Engineer: The target is a THIF-type NAD/FAD binding fold domain-containing protein from Acidithiobacillus: MIMFHCKLPMNNRIKVAIVGAGGNGAQMAAGIAQISVAMQARGGLPLHVTIYDDDRVSTANVGRQLFSPADVGRYKSDVIAERTNWFYSMDWVSEPVRINQKEGRYSYTDFFRSDIVISAVDTAKSRLDIEQSFTDDRYKSLPTYILDVGNRTRTGQVVLGAIFRNKYQLPTLSLLYPEITDDDFQEQDQGPSCSLAEALQKQDLFVNRDVTTSALHILWDMISKRSIEYHGAFINLETMRRTPLKIDRATWLRMNPDIEQYLTED

The starting binder is a nanobody: QGQLVESGGGLVQPGGSLRLSCADAGDDLSRYIMAWYRQAPGKERELVARIYRRGWTRYADFVKGRFTISRDNAKSTLYLQMNSLKPEDTAMYYCARREYLAMEYDYWGQGTRVTVSA

Where do they meet?

Analyst: Every structure and outcome here is a computational prediction, and none comes from an assay. Numbering is sequential along each chain; the residues we discuss above 150 are the target's, and the rest are the binder's. The binder's CDR2 lies against helical stretches around target Pro178, Asp182 and Asp258. CDR3 reaches loop residue Tyr177 and a strand surface formed by Phe234, Thr243 and Leu245. All three CDRs touch target Glu179.

Engineer: What does R98K do? In CDR3, Arg98 rests against target Tyr177 and forms a salt bridge with Glu179.

Analyst: It is predicted to diminish binding greatly, so the starting design remains the current lead. The mutant has no reliable pose. Lysine keeps the charge, which suggests that arginine's reach or flat guanidinium group matters.

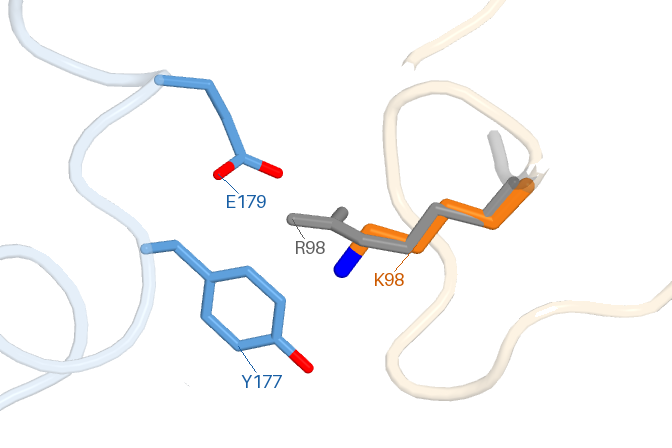
R98K is laid onto the earlier design's pose, with the old side chain gray, the new one orange, and target Tyr177 and Glu179 blue. Here and below, any dashes link polar atoms that lie close in one sampled model; the discussion ignores those that don't recur across predictions.

Engineer: And M103P, where the CDR3 methionine touches target Phe234, Thr243 and Leu245?

Analyst: That comes out behind in the prediction. Its placement is uncertain, but proline may be too short and rigid to replace methionine.

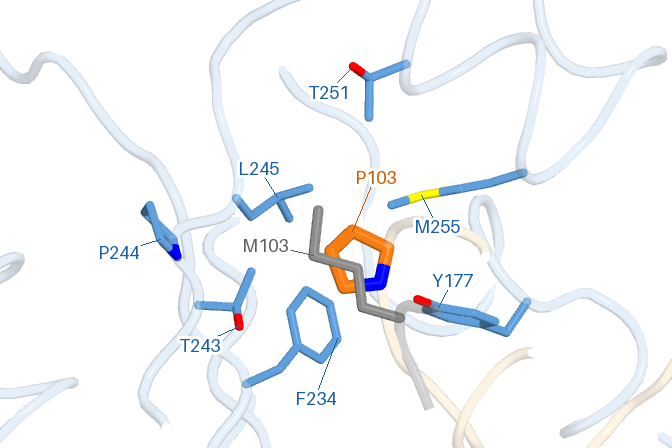
M103P is shown with target Phe234, Thr243 and Leu245.

Engineer: In CDR2, Arg58 makes a salt bridge with target Asp258. What about R58Y?

Analyst: It is predicted to boost binding, and the mutant becomes the current lead. Tyr58 lies against target Pro257 and Asp258. Aromatic rings pack well on proline, which may outweigh the lost charge pair.

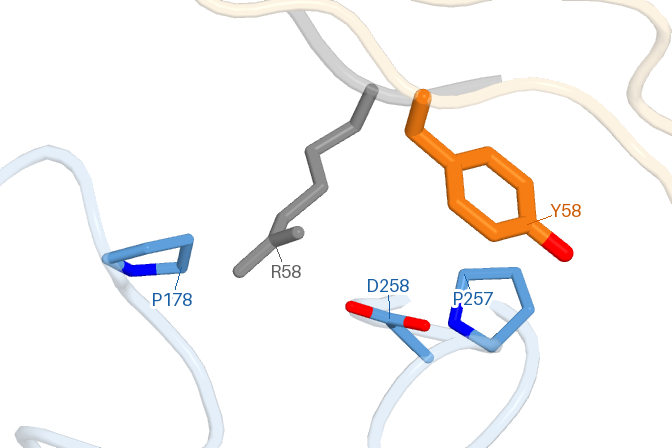
R58Y is shown with target Pro257 and Asp258.

Engineer: With Tyr58 kept, how does R98H fare, replacing the arginine on target Tyr177 and Glu179?

Analyst: It is computed to be highly unfavorable, and no dependable pose emerges. Histidine is shorter and mostly neutral, so it probably cannot sustain the salt bridge.

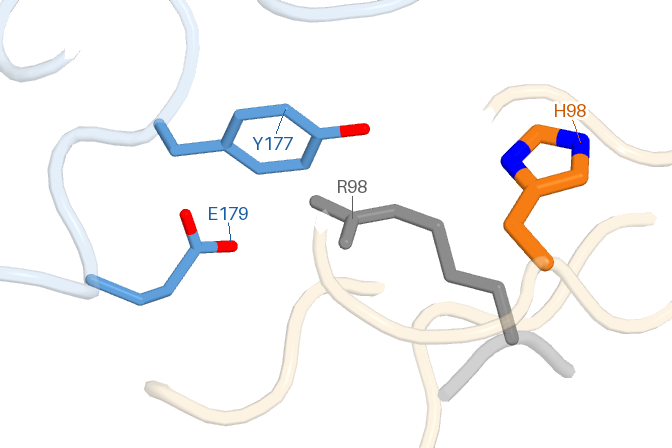
R98H is shown with target Tyr177 and Glu179.

Engineer: Leu101 in CDR3 touches target Tyr177 and Glu179, and its backbone hydrogen-bonds to Glu179. What happens with L101E?

Analyst: The mutant falls far behind in the prediction and cannot be placed with confidence. A likely reason is that it trades hydrophobic packing for a negative charge beside Glu179.

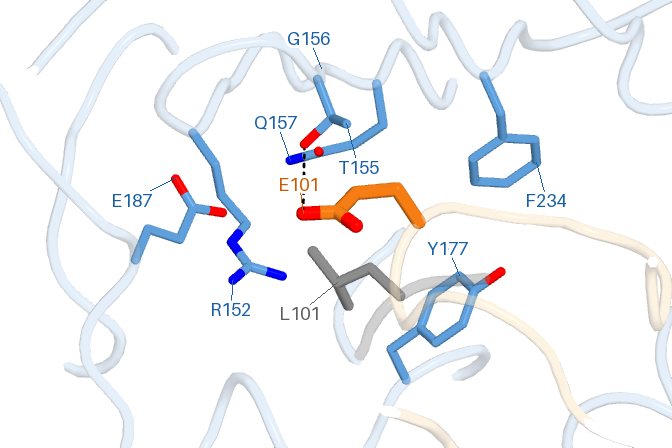
L101E is shown with target Gln157, Tyr177 and Phe234.

Engineer: How about W56R? That CDR2 tryptophan sits on target Pro178.

Analyst: It is predicted to be advantageous and joins Tyr58 in the current lead. Arg56 still touches Pro178 and adds a salt bridge to target Asp182. Binder Arg53 loses contact with target Phe185, and binder Tyr100 with target Ile180, but matching this acidic helix appears to be worth more.

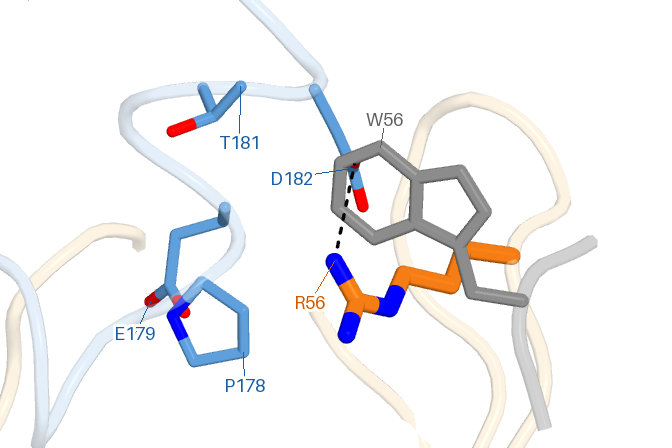
W56R is shown with target Pro178 and Asp182.

Engineer: Leu101 now contacts target Tyr177, Glu179 and Ile180. What does L101I do?

Analyst: It is predicted to be severely damaging, leaving no trustworthy pose. Hydrophobicity alone seems insufficient. Isoleucine branches next to the backbone, which could disturb both the fit and the backbone hydrogen bond to Glu179.

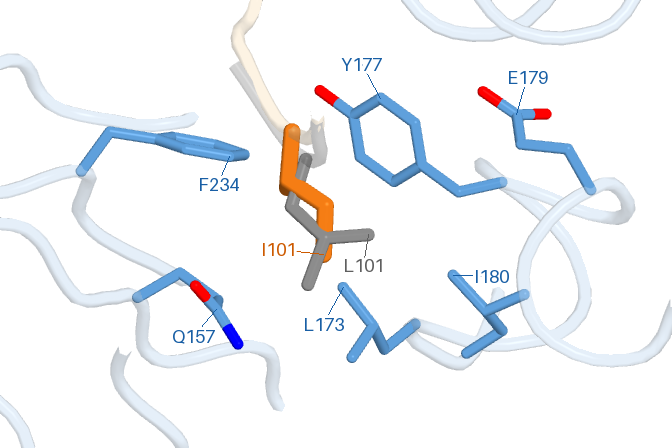
L101I is shown with target Tyr177, Glu179 and Ile180.

Engineer: Arg53 in CDR2 sits near another positive charge, target Arg152. What about R53K?

Analyst: The change is computed to be unfavorable. Lys53 makes no lasting contact with the target. Since the arginine's listed neighbor should repel it, the contacts do not explain this result.

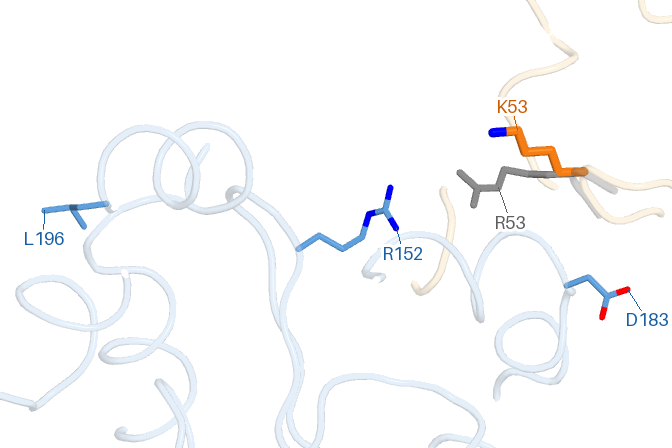
R53K is shown with target Arg152 and Asp183.

Engineer: Next door, Arg54 leans on target Asp183. How does R54E compare?

Analyst: It is predicted to diminish binding. Glu54 lies near target Asp182, so repulsion is a plausible cause. Elsewhere, binder Arg56 gains a hydrogen bond to the backbone of target Pro178, and binder Tyr100 takes over from Leu101 against target Ile180.

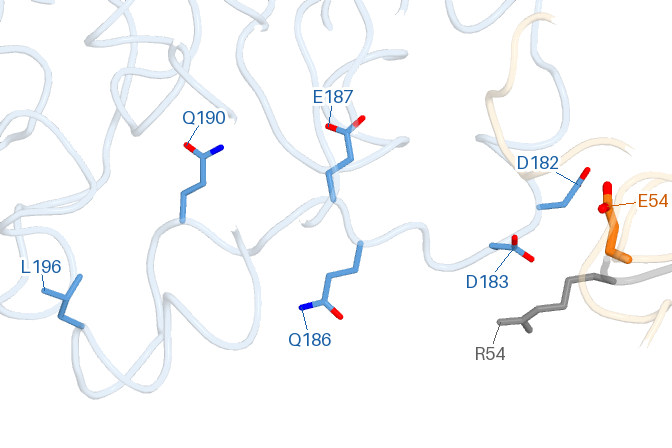
R54E is shown with target Asp182 and Asp183.

Engineer: In the current lead, Met103 covers target Phe234, Thr243, Pro244 and Leu245, with a backbone hydrogen bond to Tyr177. And M103D?

Analyst: It comes out behind in the prediction. Asp103 retains only the Phe234 contact. A short, charged side chain probably suits this largely nonpolar patch poorly.

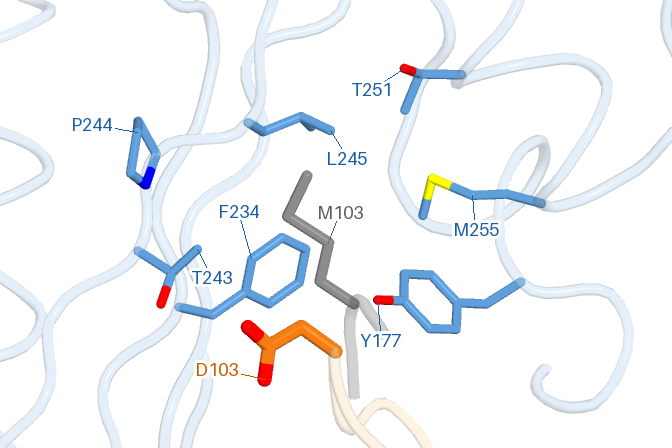
M103D is shown with target Phe234, Thr243, Pro244 and Leu245.

Engineer: Ala102 in CDR3 hydrogen-bonds to target Tyr177 through its backbone. What does A102M bring?

Analyst: It is predicted to be damaging. The hydrogen bond survives, Met102 reaches target Thr155 and Phe234, and binder Leu101 picks up target Phe185. Those gains do not account for the outcome, though the extra bulk might strain the loop.

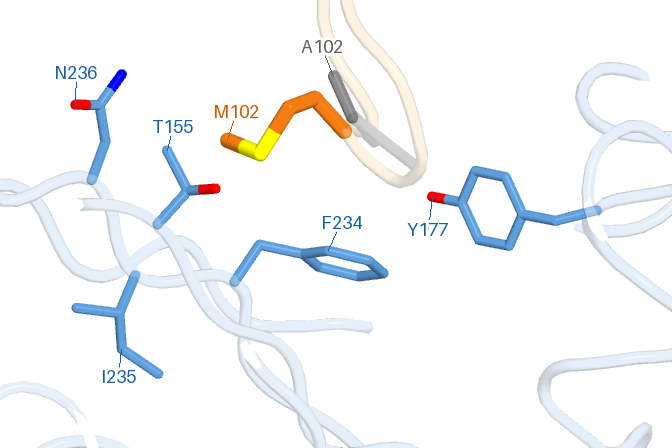
A102M is shown with target Thr155, Tyr177 and Phe234.

Engineer: What about M103F, replacing the methionine that spans target Phe234 and Thr243 through Leu245?

Analyst: That is computed to be unfavorable. Phe103 contacts target Val159, Gly232, Ala233, Phe234, Leu245 and Met255. Binder Arg31 gains a salt bridge to target Glu238, while binder Glu99 touches Phe234 and comes near that same acid. Leu101 loses both its packing and its hydrogen bond with target Glu179, so accommodating the ring may pull CDR3 out of position.

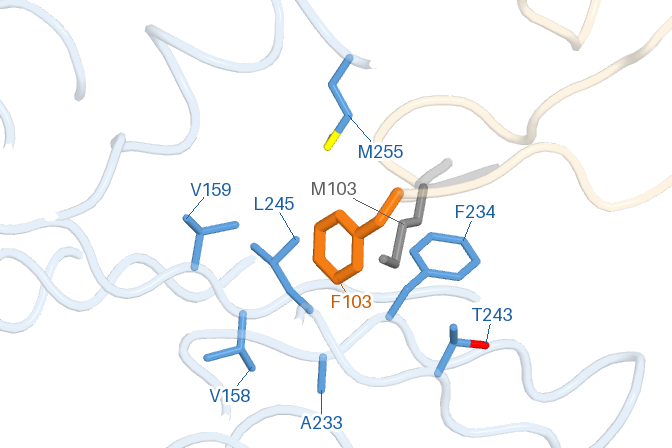
M103F is shown with target Val159, Phe234, Leu245 and Met255.

Engineer: Tyr100 in CDR3 lies against target Arg152 and Glu179. How does Y100I fare?

Analyst: It comes out ahead in the prediction, so the current lead now carries Tyr58, Arg56 and Ile100. Ile100 keeps the Glu179 contact and exchanges Arg152 for target Phe185, which binder Leu101 also reaches. The smaller side chain may let these hydrophobic groups cluster.

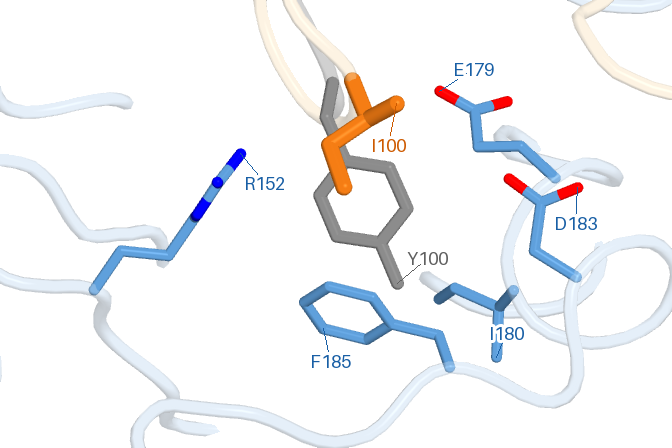
Y100I is shown with target Arg152, Glu179 and Phe185.

Engineer: On that background Met103 touches target Phe234 and Thr243. What does M103P do here?

Analyst: It is predicted to diminish binding. Pro103 keeps both contacts and adds target Leu245, but binder Arg98 leaves target Tyr177 for Met255. In CDR2, Arg53 loses a salt bridge with target Asp183 and nears Arg152, Arg56 loses one with target Asp258, and Arg54 touches target Asp184. The cost may lie in this wider rearrangement.

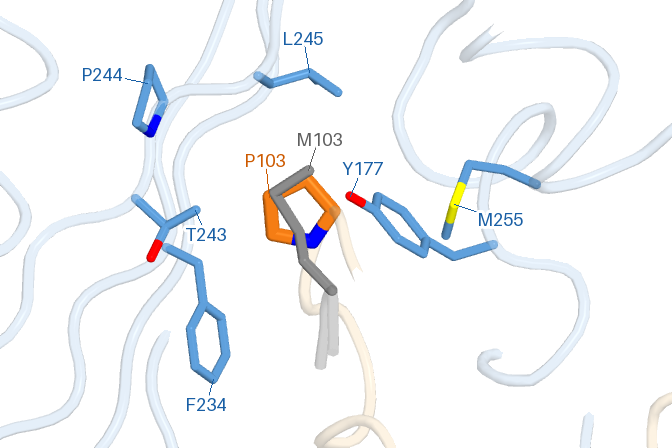
M103P is shown with target Tyr177, Phe234, Thr243 and Leu245.

Engineer: In CDR1, Ile33 rests against target Glu179. What about I33N?

Analyst: It is computed to be strongly unfavorable. Asn33 hydrogen-bonds to Glu179, and binder Leu101 and Met103 gain target Leu173 and Met255, respectively. However, binder Tyr52 comes off target Pro178, Ile100 comes off Glu179, and Arg56 loses its bridge to Asp258. Isoleucine may support surrounding packing that a hydrogen bond cannot replace.

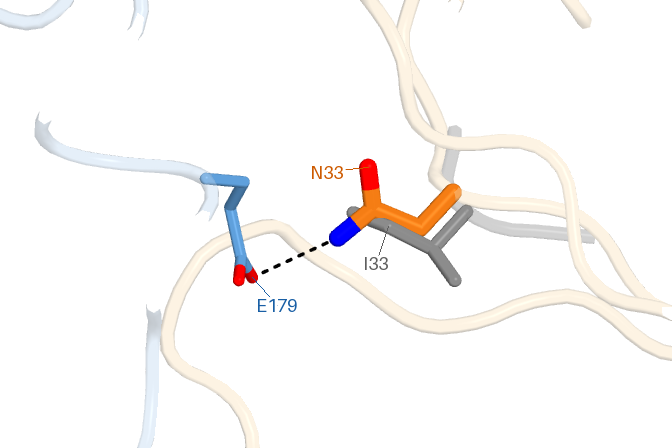
I33N is shown with target Glu179.

Engineer: And R98V, at the arginine that still meets target Tyr177 and Glu179?

Analyst: The prediction puts it far behind, with no convincing pose. Valine offers neither charge nor reach. Taken with lysine and histidine, this suggests a specific need for arginine.

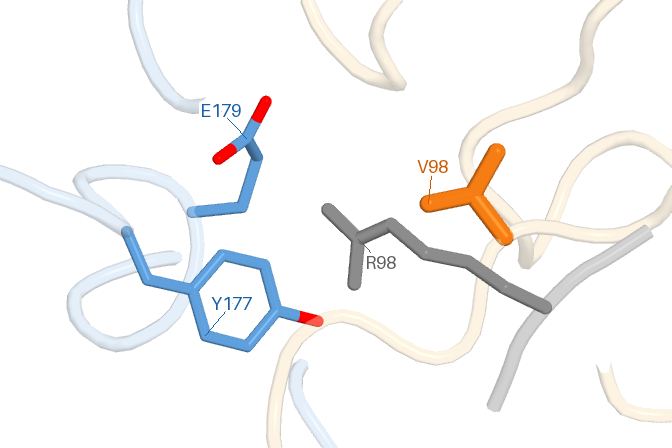
R98V is shown with target Tyr177 and Glu179.

Engineer: How does M103F fare with Ile100 present, where the methionine contacts target Phe234 and Thr243?

Analyst: It is predicted to be very damaging. The ring spreads across target Tyr177, Gly232 through Phe234, Pro244, Leu245 and Met255. Binder Leu101 gains a backbone hydrogen bond to Tyr177, and Ala102 touches Phe234. Yet Arg98 loses Tyr177, Tyr52 loses target Pro178, and Arg53 gives up its bridge to target Asp183 and approaches Arg152. Again, the ring seems to fit at other residues' expense.

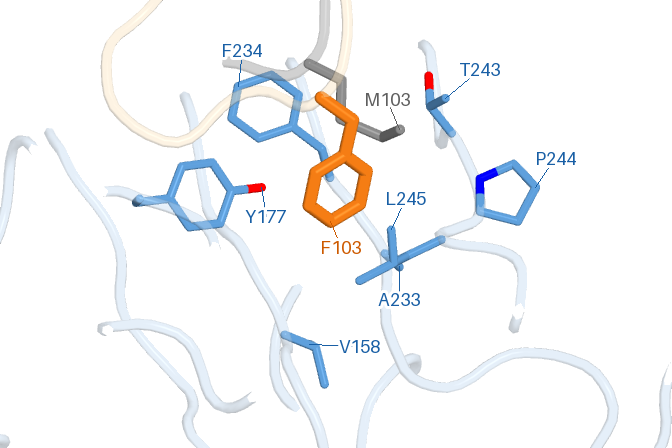
M103F is shown with target Tyr177, Phe234, Pro244 and Leu245.

Engineer: Which design ranks highest overall?

Analyst: The one carrying W56R, R58Y and Y100I, which comes out far ahead of the start in the prediction, with moderate confidence in its modelled interface. Its sequence is: QGQLVESGGGLVQPGGSLRLSCADAGDDLSRYIMAWYRQAPGKERELVARIYRRGRTYYADFVKGRFTISRDNAKSTLYLQMNSLKPEDTAMYYCARREILAMEYDYWGQGTRVTVSA

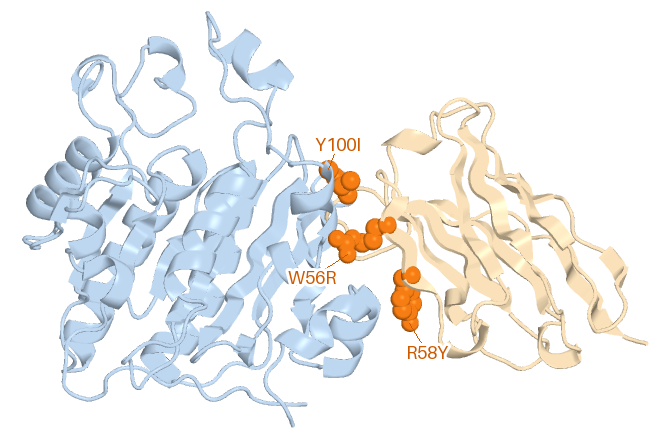
The final complex shows the target in pale blue and the binder in pale orange, with the side chains from W56R, R58Y and Y100I as orange spheres.

Engineer: What does this target want from a binder?

Analyst: The predictions favor close packing around target Tyr177 and Glu179, with binder Arg98 supplying the salt bridge, Leu101 and Ile33 supplying hydrophobic shape, and Ile100 extending toward target Phe185. The backbones of Leu101 and Ala102 add hydrogen bonds. Alanine is preferred to methionine at 102, and flexible methionine to proline, aspartate or phenylalanine at 103, against target Phe234.

In CDR2, they favor arginines at 53, 54 and 56, facing target Asp182, Asp183 and Asp258, and tyrosine at 58 on target Pro257. Binder Arg50, Tyr52 and Glu104 also make contacts, though no mutant tests them.

They argue against acids at 54, 101 and 103, asparagine at 33, and even the conservative swaps R53K, R98K and L101I. Extra contacts alone do not ensure better predicted binding, especially when they displace existing ones.